Mutations in a minibinder designed against ribonuclease VapC

The target was ribonuclease VapC from a Gammaproteobacteria bacterium.

Target sequence: MKYMLDTNICIYAIKGGDPHLDQRLDKCETGDLVMSAITLGELETGFAKSRAPDAARQQAAAIFQAVSVAPFDEAAARAFGQVQSAAPAKRGAYDRQIAAHAISLGLPVVTNNERDFEGIPGLNVENWTTSTTTDRGADAQGNQASERPDP

Starting minibinder sequence: EVTFQEFKRRLPPELRRSLLFLRQKFEDPEFRRFVDDVLSRPGYDQRELAEAIADYLAENGFPEVARALLDDIRRAFQ

The predicted pose of the binder on its target:
């Protein structure tokens, strides 16, 4: 386990097509990616609210096979108390629970918005979706050969 | 020996939501051998390649991924 994906990144991966996220995911191996059980609960809530819950869950099938679910255990719960003491949530508690879970596992959180996790001591944060990433790696993949039509 | 990037270029772009899984599955040498075989067949178009991948996944323990992939194929080639 190397990276904890936040709920928004999981949604981006389920939809597909974000070029920066796709580029980072191409470098990931089996076992690198995890989501919190808190994130799973948010995703399942979204499926339950969908007009077609089975179809919505089916769209996520590949991501659920590729990203493991970490249980929100006692260590995560104790870390949540420490996080809430040091950096109380400004909006909803889900980002603080996910942050605490990542801290308890010694993992960075991958997000599309670093500001959601700003000011949480002991948390490393990475953004895999912006055109201005925190690490300017490779950006040579703008034009692919036209070996197939684009729909 | 086919690389993942060569394999990815042969797939319809509508399969993007399955690419992370396929990238991970490409670590399996048996899957790589299967992909090498399918890509060596003359006359396979993008749809036939994608359907062959879905059939392999359904037979090899990933029926839900296979179904999602087939739904994406139907949308891409309807």
């Amino acid at each position: 386990m190397k990276y904890m994906l936040d709920t928004n990144i999981c949604i981006y991966a389920i939809k597909g097509g974000d070029p920066h996220l796709d580029q980072r995911l191409d470098k990931c191996e089996t076992g690198d990616l995890v989501m919190s059980a808190i994130t799973l609960g948010e995703l399942e809530t979204g499926f339950a609210k969908s007009r077609a819950p089975d179809a919505a869950r089916q769209q996520a099938a590949a991501i659920f096979q590729a990203v493991s679910v970490a249980p929100f255990d006692e260590a995560a719960a104790r870390a949540f108390g420490q996080v809430q003491s040091a950096a109380p949530a400004k909006r909803g508690a889900y980002d603080r629970q996910i942050a605490a879970h990542a801290i308890s596992l010694g993992l960075p959180v991958v997000t599309n918005n670093e500001r959601d996790f700003e000011g949480i001591p002991g948390l490393n944060v990475e953004n895999w979706t912006t055109s201005t990433t925190t690490d300017r790696g490779a950006d040579a993949q703008g034009n692919q050969a036209s070996e197939r039509p684009d729909p | 020996e086919v690389t993942f990037q060569e394999f990815k270029r042969r797939l319809p772009p509508e399969l993007r939501r399955s690419l992370l899984f396929l990238r991970q599955k490409f670590e399996d040498p048996e899957f790589r051998r299967f992909v090498d075989d399918v890509l060596s067949r003359p006359g396979y178009d993008q749809r036939e390649l994608a359907e062959a991948i879905a059939d392999y996944l359904a037979e090899n323990g990933f029926p839900e991924v296979a179904r999602a992939l087939l739904d994406d194929i139907r949308r891409a080639f309807q």

Every structure and every effect on binding described here was predicted by computation, and none was measured.

Trial 1 introduced E27->V into the starting design, and predicted affinity was much lower. E27, in the binder's second helix, had rested against target E29 and hydrogen-bonded to target T30, including its backbone. Valine is shorter and its side chain cannot form hydrogen bonds, so the loss of this polar attachment to a target loop probably explained the drop. The variant could not be placed reliably on the target, and the starting sequence remained the working design.

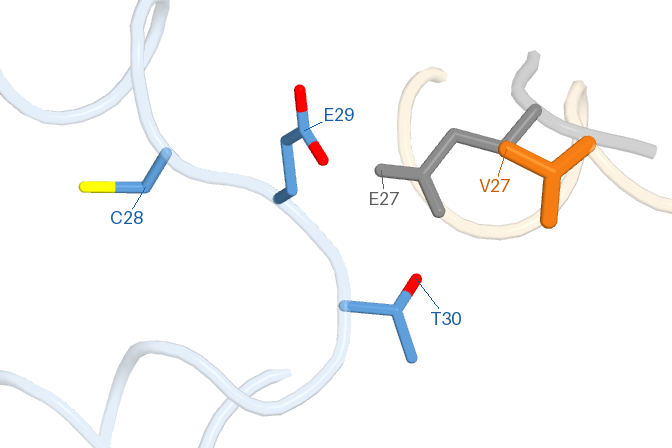
E27->V near target C28, E29 and T30, with the old side chain in gray, the new one in orange and target residues in blue. These views use one predicted model apiece and draw its polar contacts as dashes; a bond that most other predictions lack is treated as absent in the text.

In trial 2, K8->R underperformed the working design in silico. K8, in the binder's first helix, had formed a salt bridge with target D26. Arginine preserves the positive charge but spreads it over a larger, flat group, which may have suited the geometry of this pairing less well. The variant's modelled position was too uncertain to confirm that, and lysine was kept.

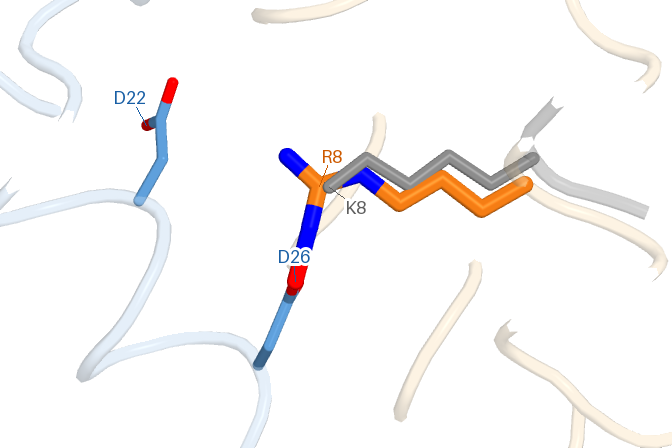
K8->R beside target D22 and D26.

Trial 3 tested K8->S, which also lowered predicted affinity. Serine is short and uncharged, so it could not reproduce the salt bridge to target D26, and no dependable binding arrangement emerged. Taken with the arginine result, this suggested that both the charge and the shape of lysine mattered here.

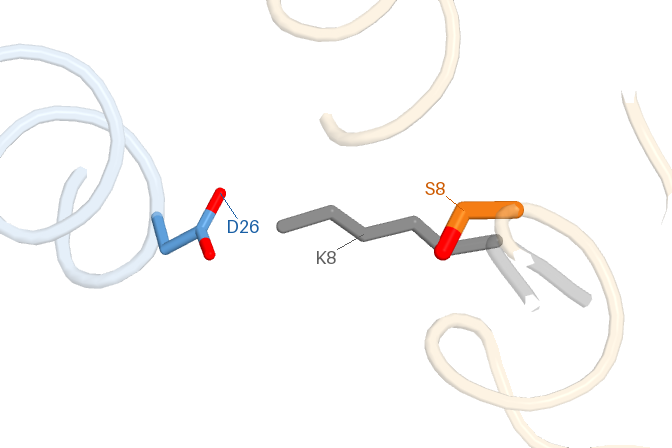
K8->S with target D26.

With Q24->A in trial 4, the binder underperformed in silico by a wide margin. Q24, in the second helix, had lain against target T30 and A66 and made a hydrogen bond to the A66 backbone. Cutting it to a methyl group removed both its bulk and its polar end, so either loss could have been responsible. The model no longer settled on a clear complex, and the mutation was dropped.

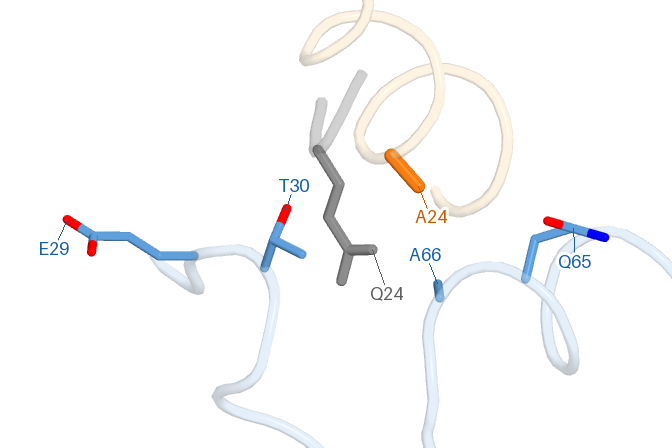
Q24->A among target E29, T30, Q65 and A66.

Trial 5 combined R16->N/F21->V and gave a far lower predicted affinity. Both positions lay in the binder's second helix, where R16 had only grazed target G17 and F21 had pressed against target A62 and Q65. A small target residue such as alanine leaves room for a large ring, and valine would cover much less of that surface. This was a plausible cause, but the placement of the variant was uncertain and the two mutations were not tested separately. Neither was kept.

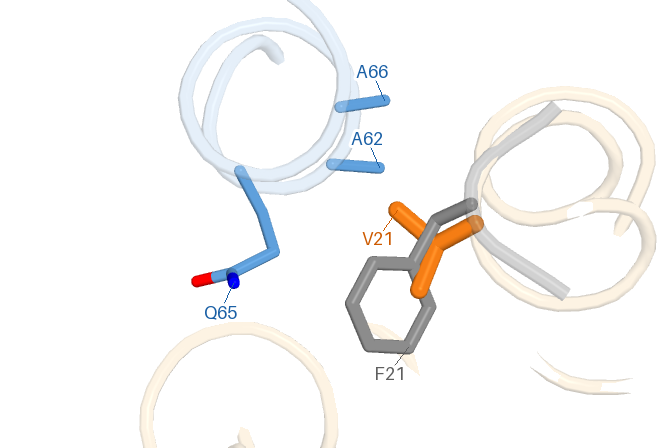
F21->V facing target A62, Q65 and A66.

The mutation in trial 6, R17->Y, underperformed heavily in silico. R17, in the second helix, had leaned on target Q59. Arginine is flexible and offers several hydrogen-bond donors to a neighboring glutamine, whereas the rigid ring of tyrosine may have been hard to accommodate. No trustworthy complex was obtained, and arginine stayed.

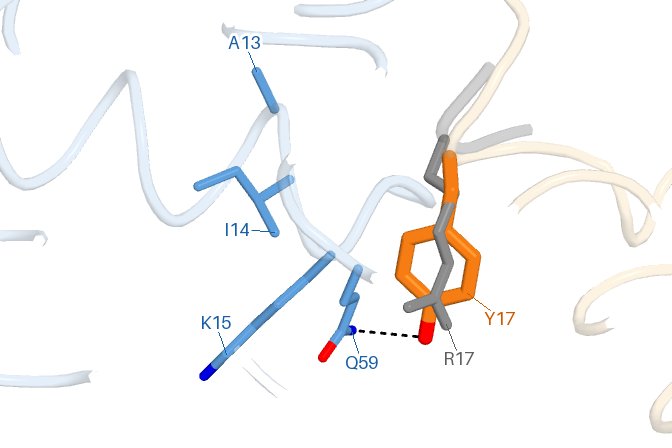
R17->Y near target A13, I14, K15 and Q59.

Predicted affinity in trial 7, with P12->W, was much lower. P12 sat in the loop between the binder's first two helices and had no persistent contact with the target, so lost contacts did not explain why the variant's binding mode became uncertain. Proline restricts the backbone and may have helped the loop position the second helix. The mutation was discarded.

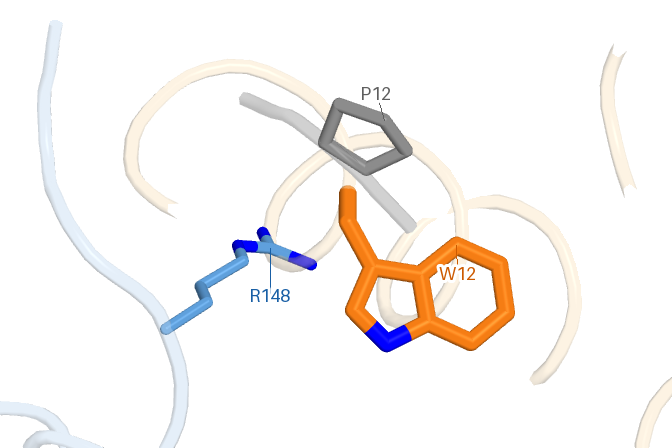
P12->W with target R148, shown with the variant laid onto the earlier design's pose.

Trial 8 paired F21->G/E64->D, and the variant fell far below the working design in silico. Glycine removed the ring that had covered target A62 and Q65, and it also tends to destabilize helices. E64, in the binder's fifth helix, had only brushed target A61, and aspartate shortened it while keeping its charge. The change at position 21 was the more drastic, although its effect was not isolated. The pair left the complex poorly defined and was not retained.

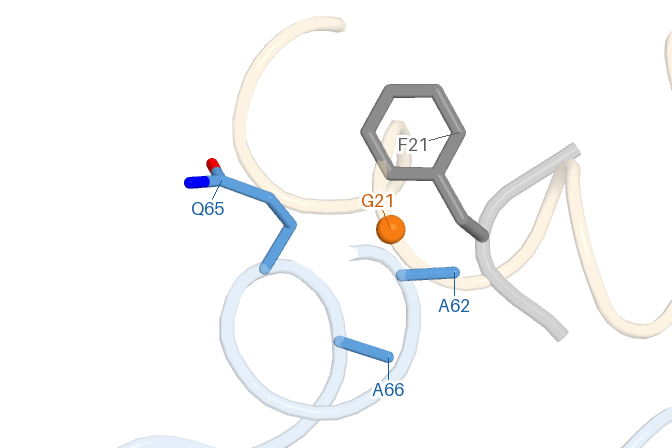
F21->G opposite target A62, Q65 and A66.

In trial 9, E14->F left predicted affinity essentially unchanged. Neither the glutamate nor the phenylalanine at this binder loop position made lasting contact with the target. The site apparently tolerated a large change in chemistry because it lay outside the interface, and the working design kept E14.

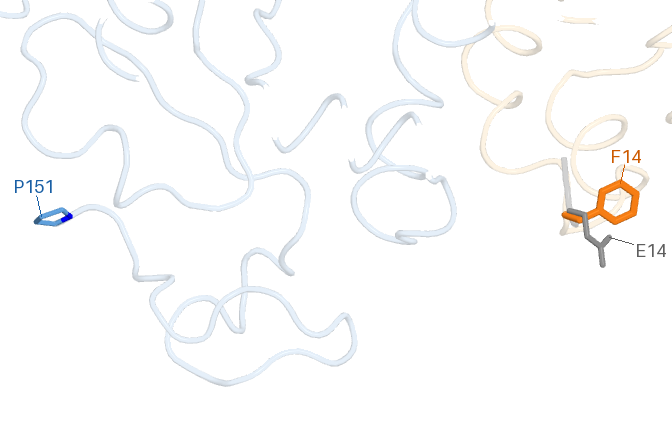
E14->F with target P151.

For R23->N, in trial 10, predicted affinity was lower. R23, in the second helix, had hydrogen-bonded to the backbone of target D26. Asparagine can also donate a hydrogen bond, but it is neutral and much shorter, and it probably could not span the same distance. Its contacts could not be modelled with confidence, and it was not adopted.

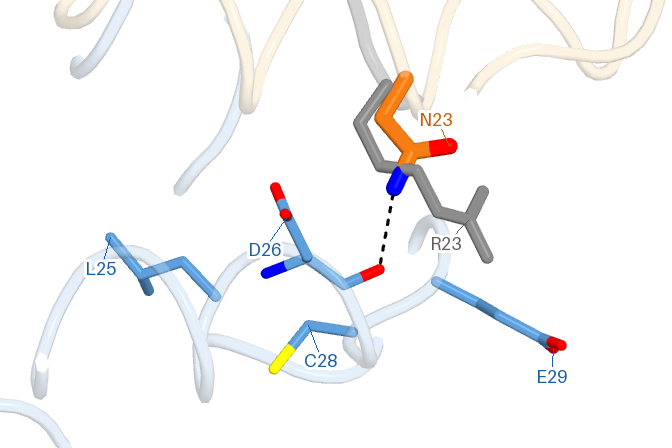
R23->N beside target L25, D26, C28 and E29.

Trial 11 made the mutations L11->I/F21->Y, which underperformed in silico. Binder L11, in the loop after the first helix, had no regular partner on the target, while F21 had lain over target A62 and Q65. Tyrosine kept the ring but added a hydroxyl that may have fitted poorly, and the branching of isoleucine could have altered the loop. With no reliable placement of the variant, these possibilities could not be distinguished, and both original residues were kept.

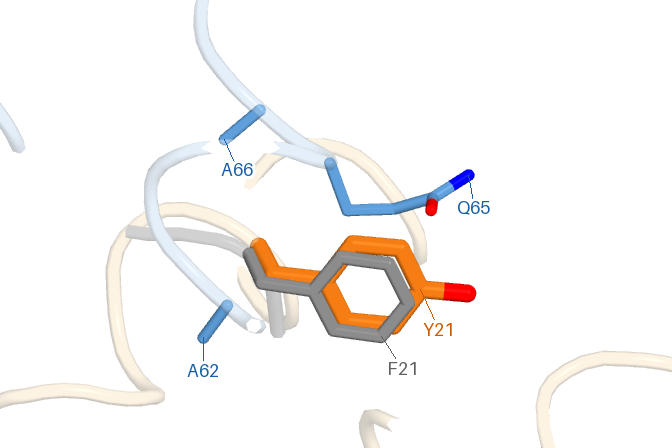
F21->Y against target A62, Q65 and A66.

In trial 12, Q46->R outperformed the working design in silico. Position 46, in the binder's fourth helix, had no stable contact with the target either before or after the mutation, so the contacts did not account for the gain. An effect on the binder's own fold or on its overall charge was possible but not demonstrated. R46 was carried forward in the new working design.

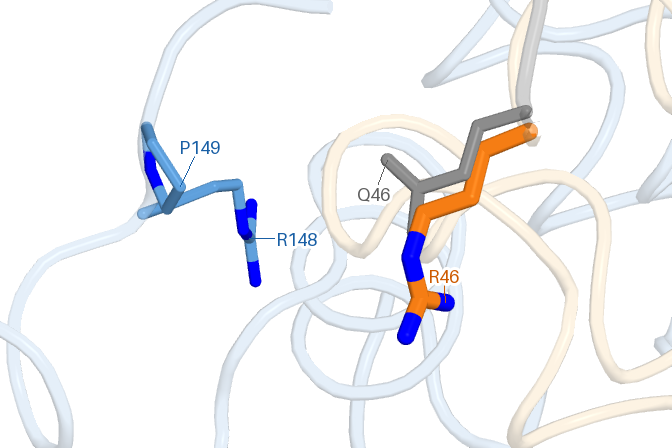
Q46->R with target R148 and P149.

Trial 13 introduced Q24->F, and predicted affinity was higher. The glutamine had contacted target T30 and A66 and hydrogen-bonded to the A66 backbone. Phenylalanine gave up that bond but settled against target C28, E29, T30, L33 and A66. The ring appeared to fill a partly nonpolar hollow between a target loop and helix. Together with the poor result for alanine, this suggested that filling the space mattered more than keeping the hydrogen bond. F24 joined R46 in the working design.

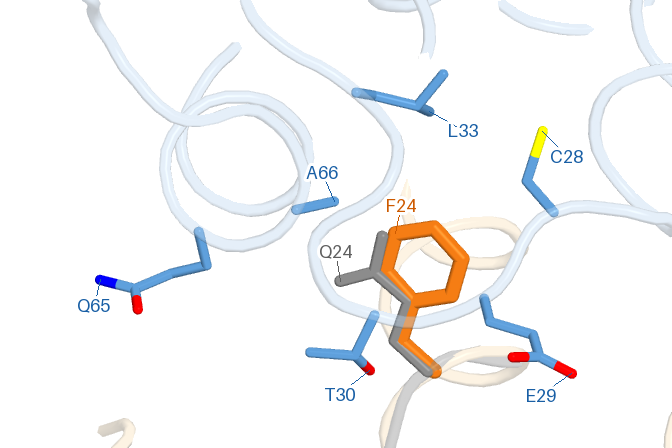
Q24->F among target C28, E29, T30, L33, Q65 and A66.

Trial 14 applied R17->Y to the updated working design, where it again gave a much lower predicted affinity. In this background, binder R17 had made only slight contact with target I14, K15, Q59, A62 and I63, yet the tyrosine variant had no well-defined place on the target. Such light contacts did not readily explain so large a drop, which might instead have reflected a poor fit of the ring or the loss of charge. R17 was retained.

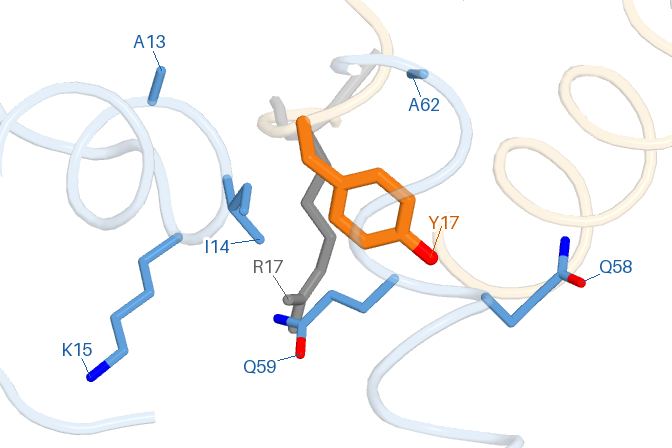
R17->Y near target A13, I14, K15, Q58, Q59 and A62.

The pair in trial 15, F24->Y/R67->E, strongly underperformed in silico. Binder F24 had occupied the site lined by target C28, E29, T30, L33 and A66, where an added hydroxyl might have been crowded or buried without a partner. R67, in the binder's fifth helix, had touched target Q58 only lightly, but glutamate reversed its charge. Either mutation could have caused the decline, and the modelled complex was too doubtful to decide between them. Both were set aside.

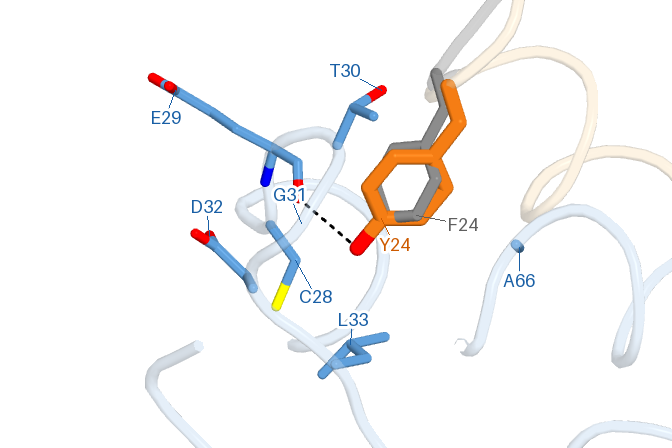
F24->Y with target C28, E29, T30, G31, D32, L33 and A66.

With R23->K in trial 16, predicted affinity was about the same. Lysine preserved the hydrogen bond to the backbone of target D26, added one to the backbone of target C28 and rested against D26. The extra contacts brought no evident benefit, but the comparison with asparagine suggested that a long, positively charged donor suited this position. The working design was left as it was.

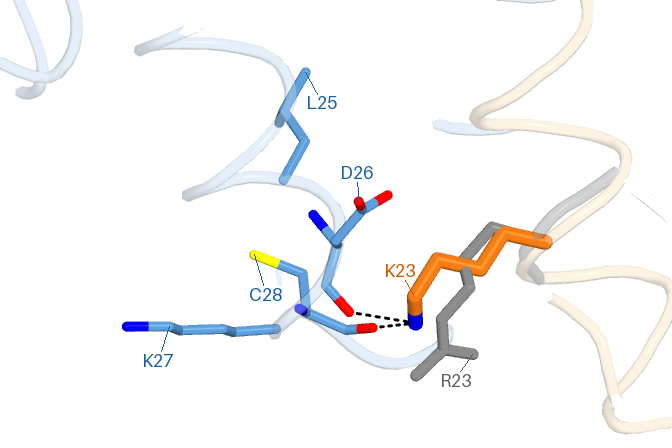
R23->K beside target L25, D26, K27 and C28.

Trial 17 combined S18->Y/R23->K and outperformed the working design in silico. In the binder's second helix, S18 had scarcely reached target A62, whereas tyrosine lay against it. K23 again bonded to the backbones of target D26 and C28. Elsewhere, binder R16 gained contact with target G17, while binder L20 lost contact with target I63 and binder V65 with target Q65. Because R23->K alone had made no clear difference, the gain probably came from the tyrosine covering A62, although S18->Y was never tested alone and might have depended on K23. Both mutations were kept.

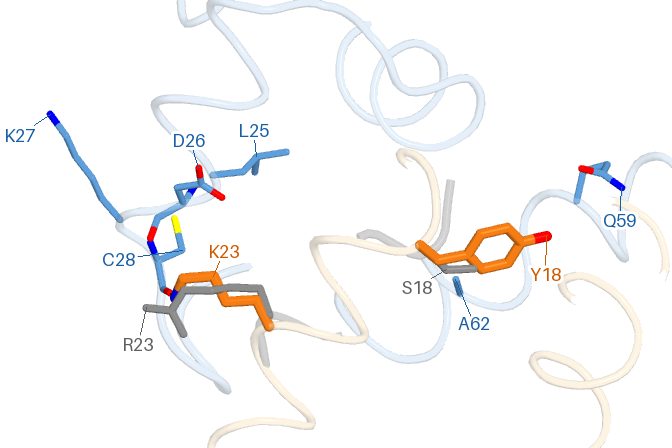
S18->Y/R23->K with target L25, D26, K27, C28, Q59 and A62.

The best design overall therefore carried S18->Y/R23->K/Q24->F/Q46->R. Its predicted affinity was much higher than that of the starting design, and its interface was modelled with confidence.

Final minibinder sequence: EVTFQEFKRRLPPELRRYLLFLKFKFEDPEFRRFVDDVLSRPGYDRRELAEAIADYLAENGFPEVARALLDDIRRAFQ

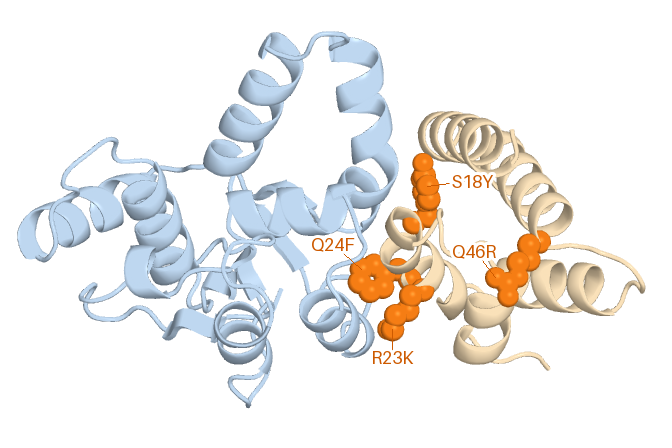
The whole final complex, with the target in pale blue, the binder in pale orange and the side chains that differ from the start as orange spheres.

Against this target, the predictions favored a binder whose second helix presented large nonpolar and aromatic side chains. Binder L20 met target L25, L33 and A66, F21 covered A62 and Q65, Y18 lay against A62, and F24 fitted between the C28 to T30 loop and A66. Around this core, they favored polar side chains with enough reach: lysine at position 8 for the salt bridge to target D26, lysine or arginine at 23 for the nearby target backbone, glutamate at 27 for target T30, and arginine at 17, which hydrogen-bonded to target Q59 in the final model. Binder F62, V65, R67, A68 and D71 added contacts along the target helix from Q58 to Q65, although none was mutated alone. Away from the interface, P12 and R46 were preferred for reasons the contacts did not reveal.

The predictions disfavored short side chains at binder positions 8, 23, 24 and 27, arginine at 8, tryptophan at 12 and tyrosine at 17. Replacing F21, or adding a hydroxyl to F24, also accompanied lower predicted affinity, though only in paired mutations. Aromatic rings were thus favored at particular sites, where they could cover small or nonpolar target residues while leaving the surrounding polar contacts intact.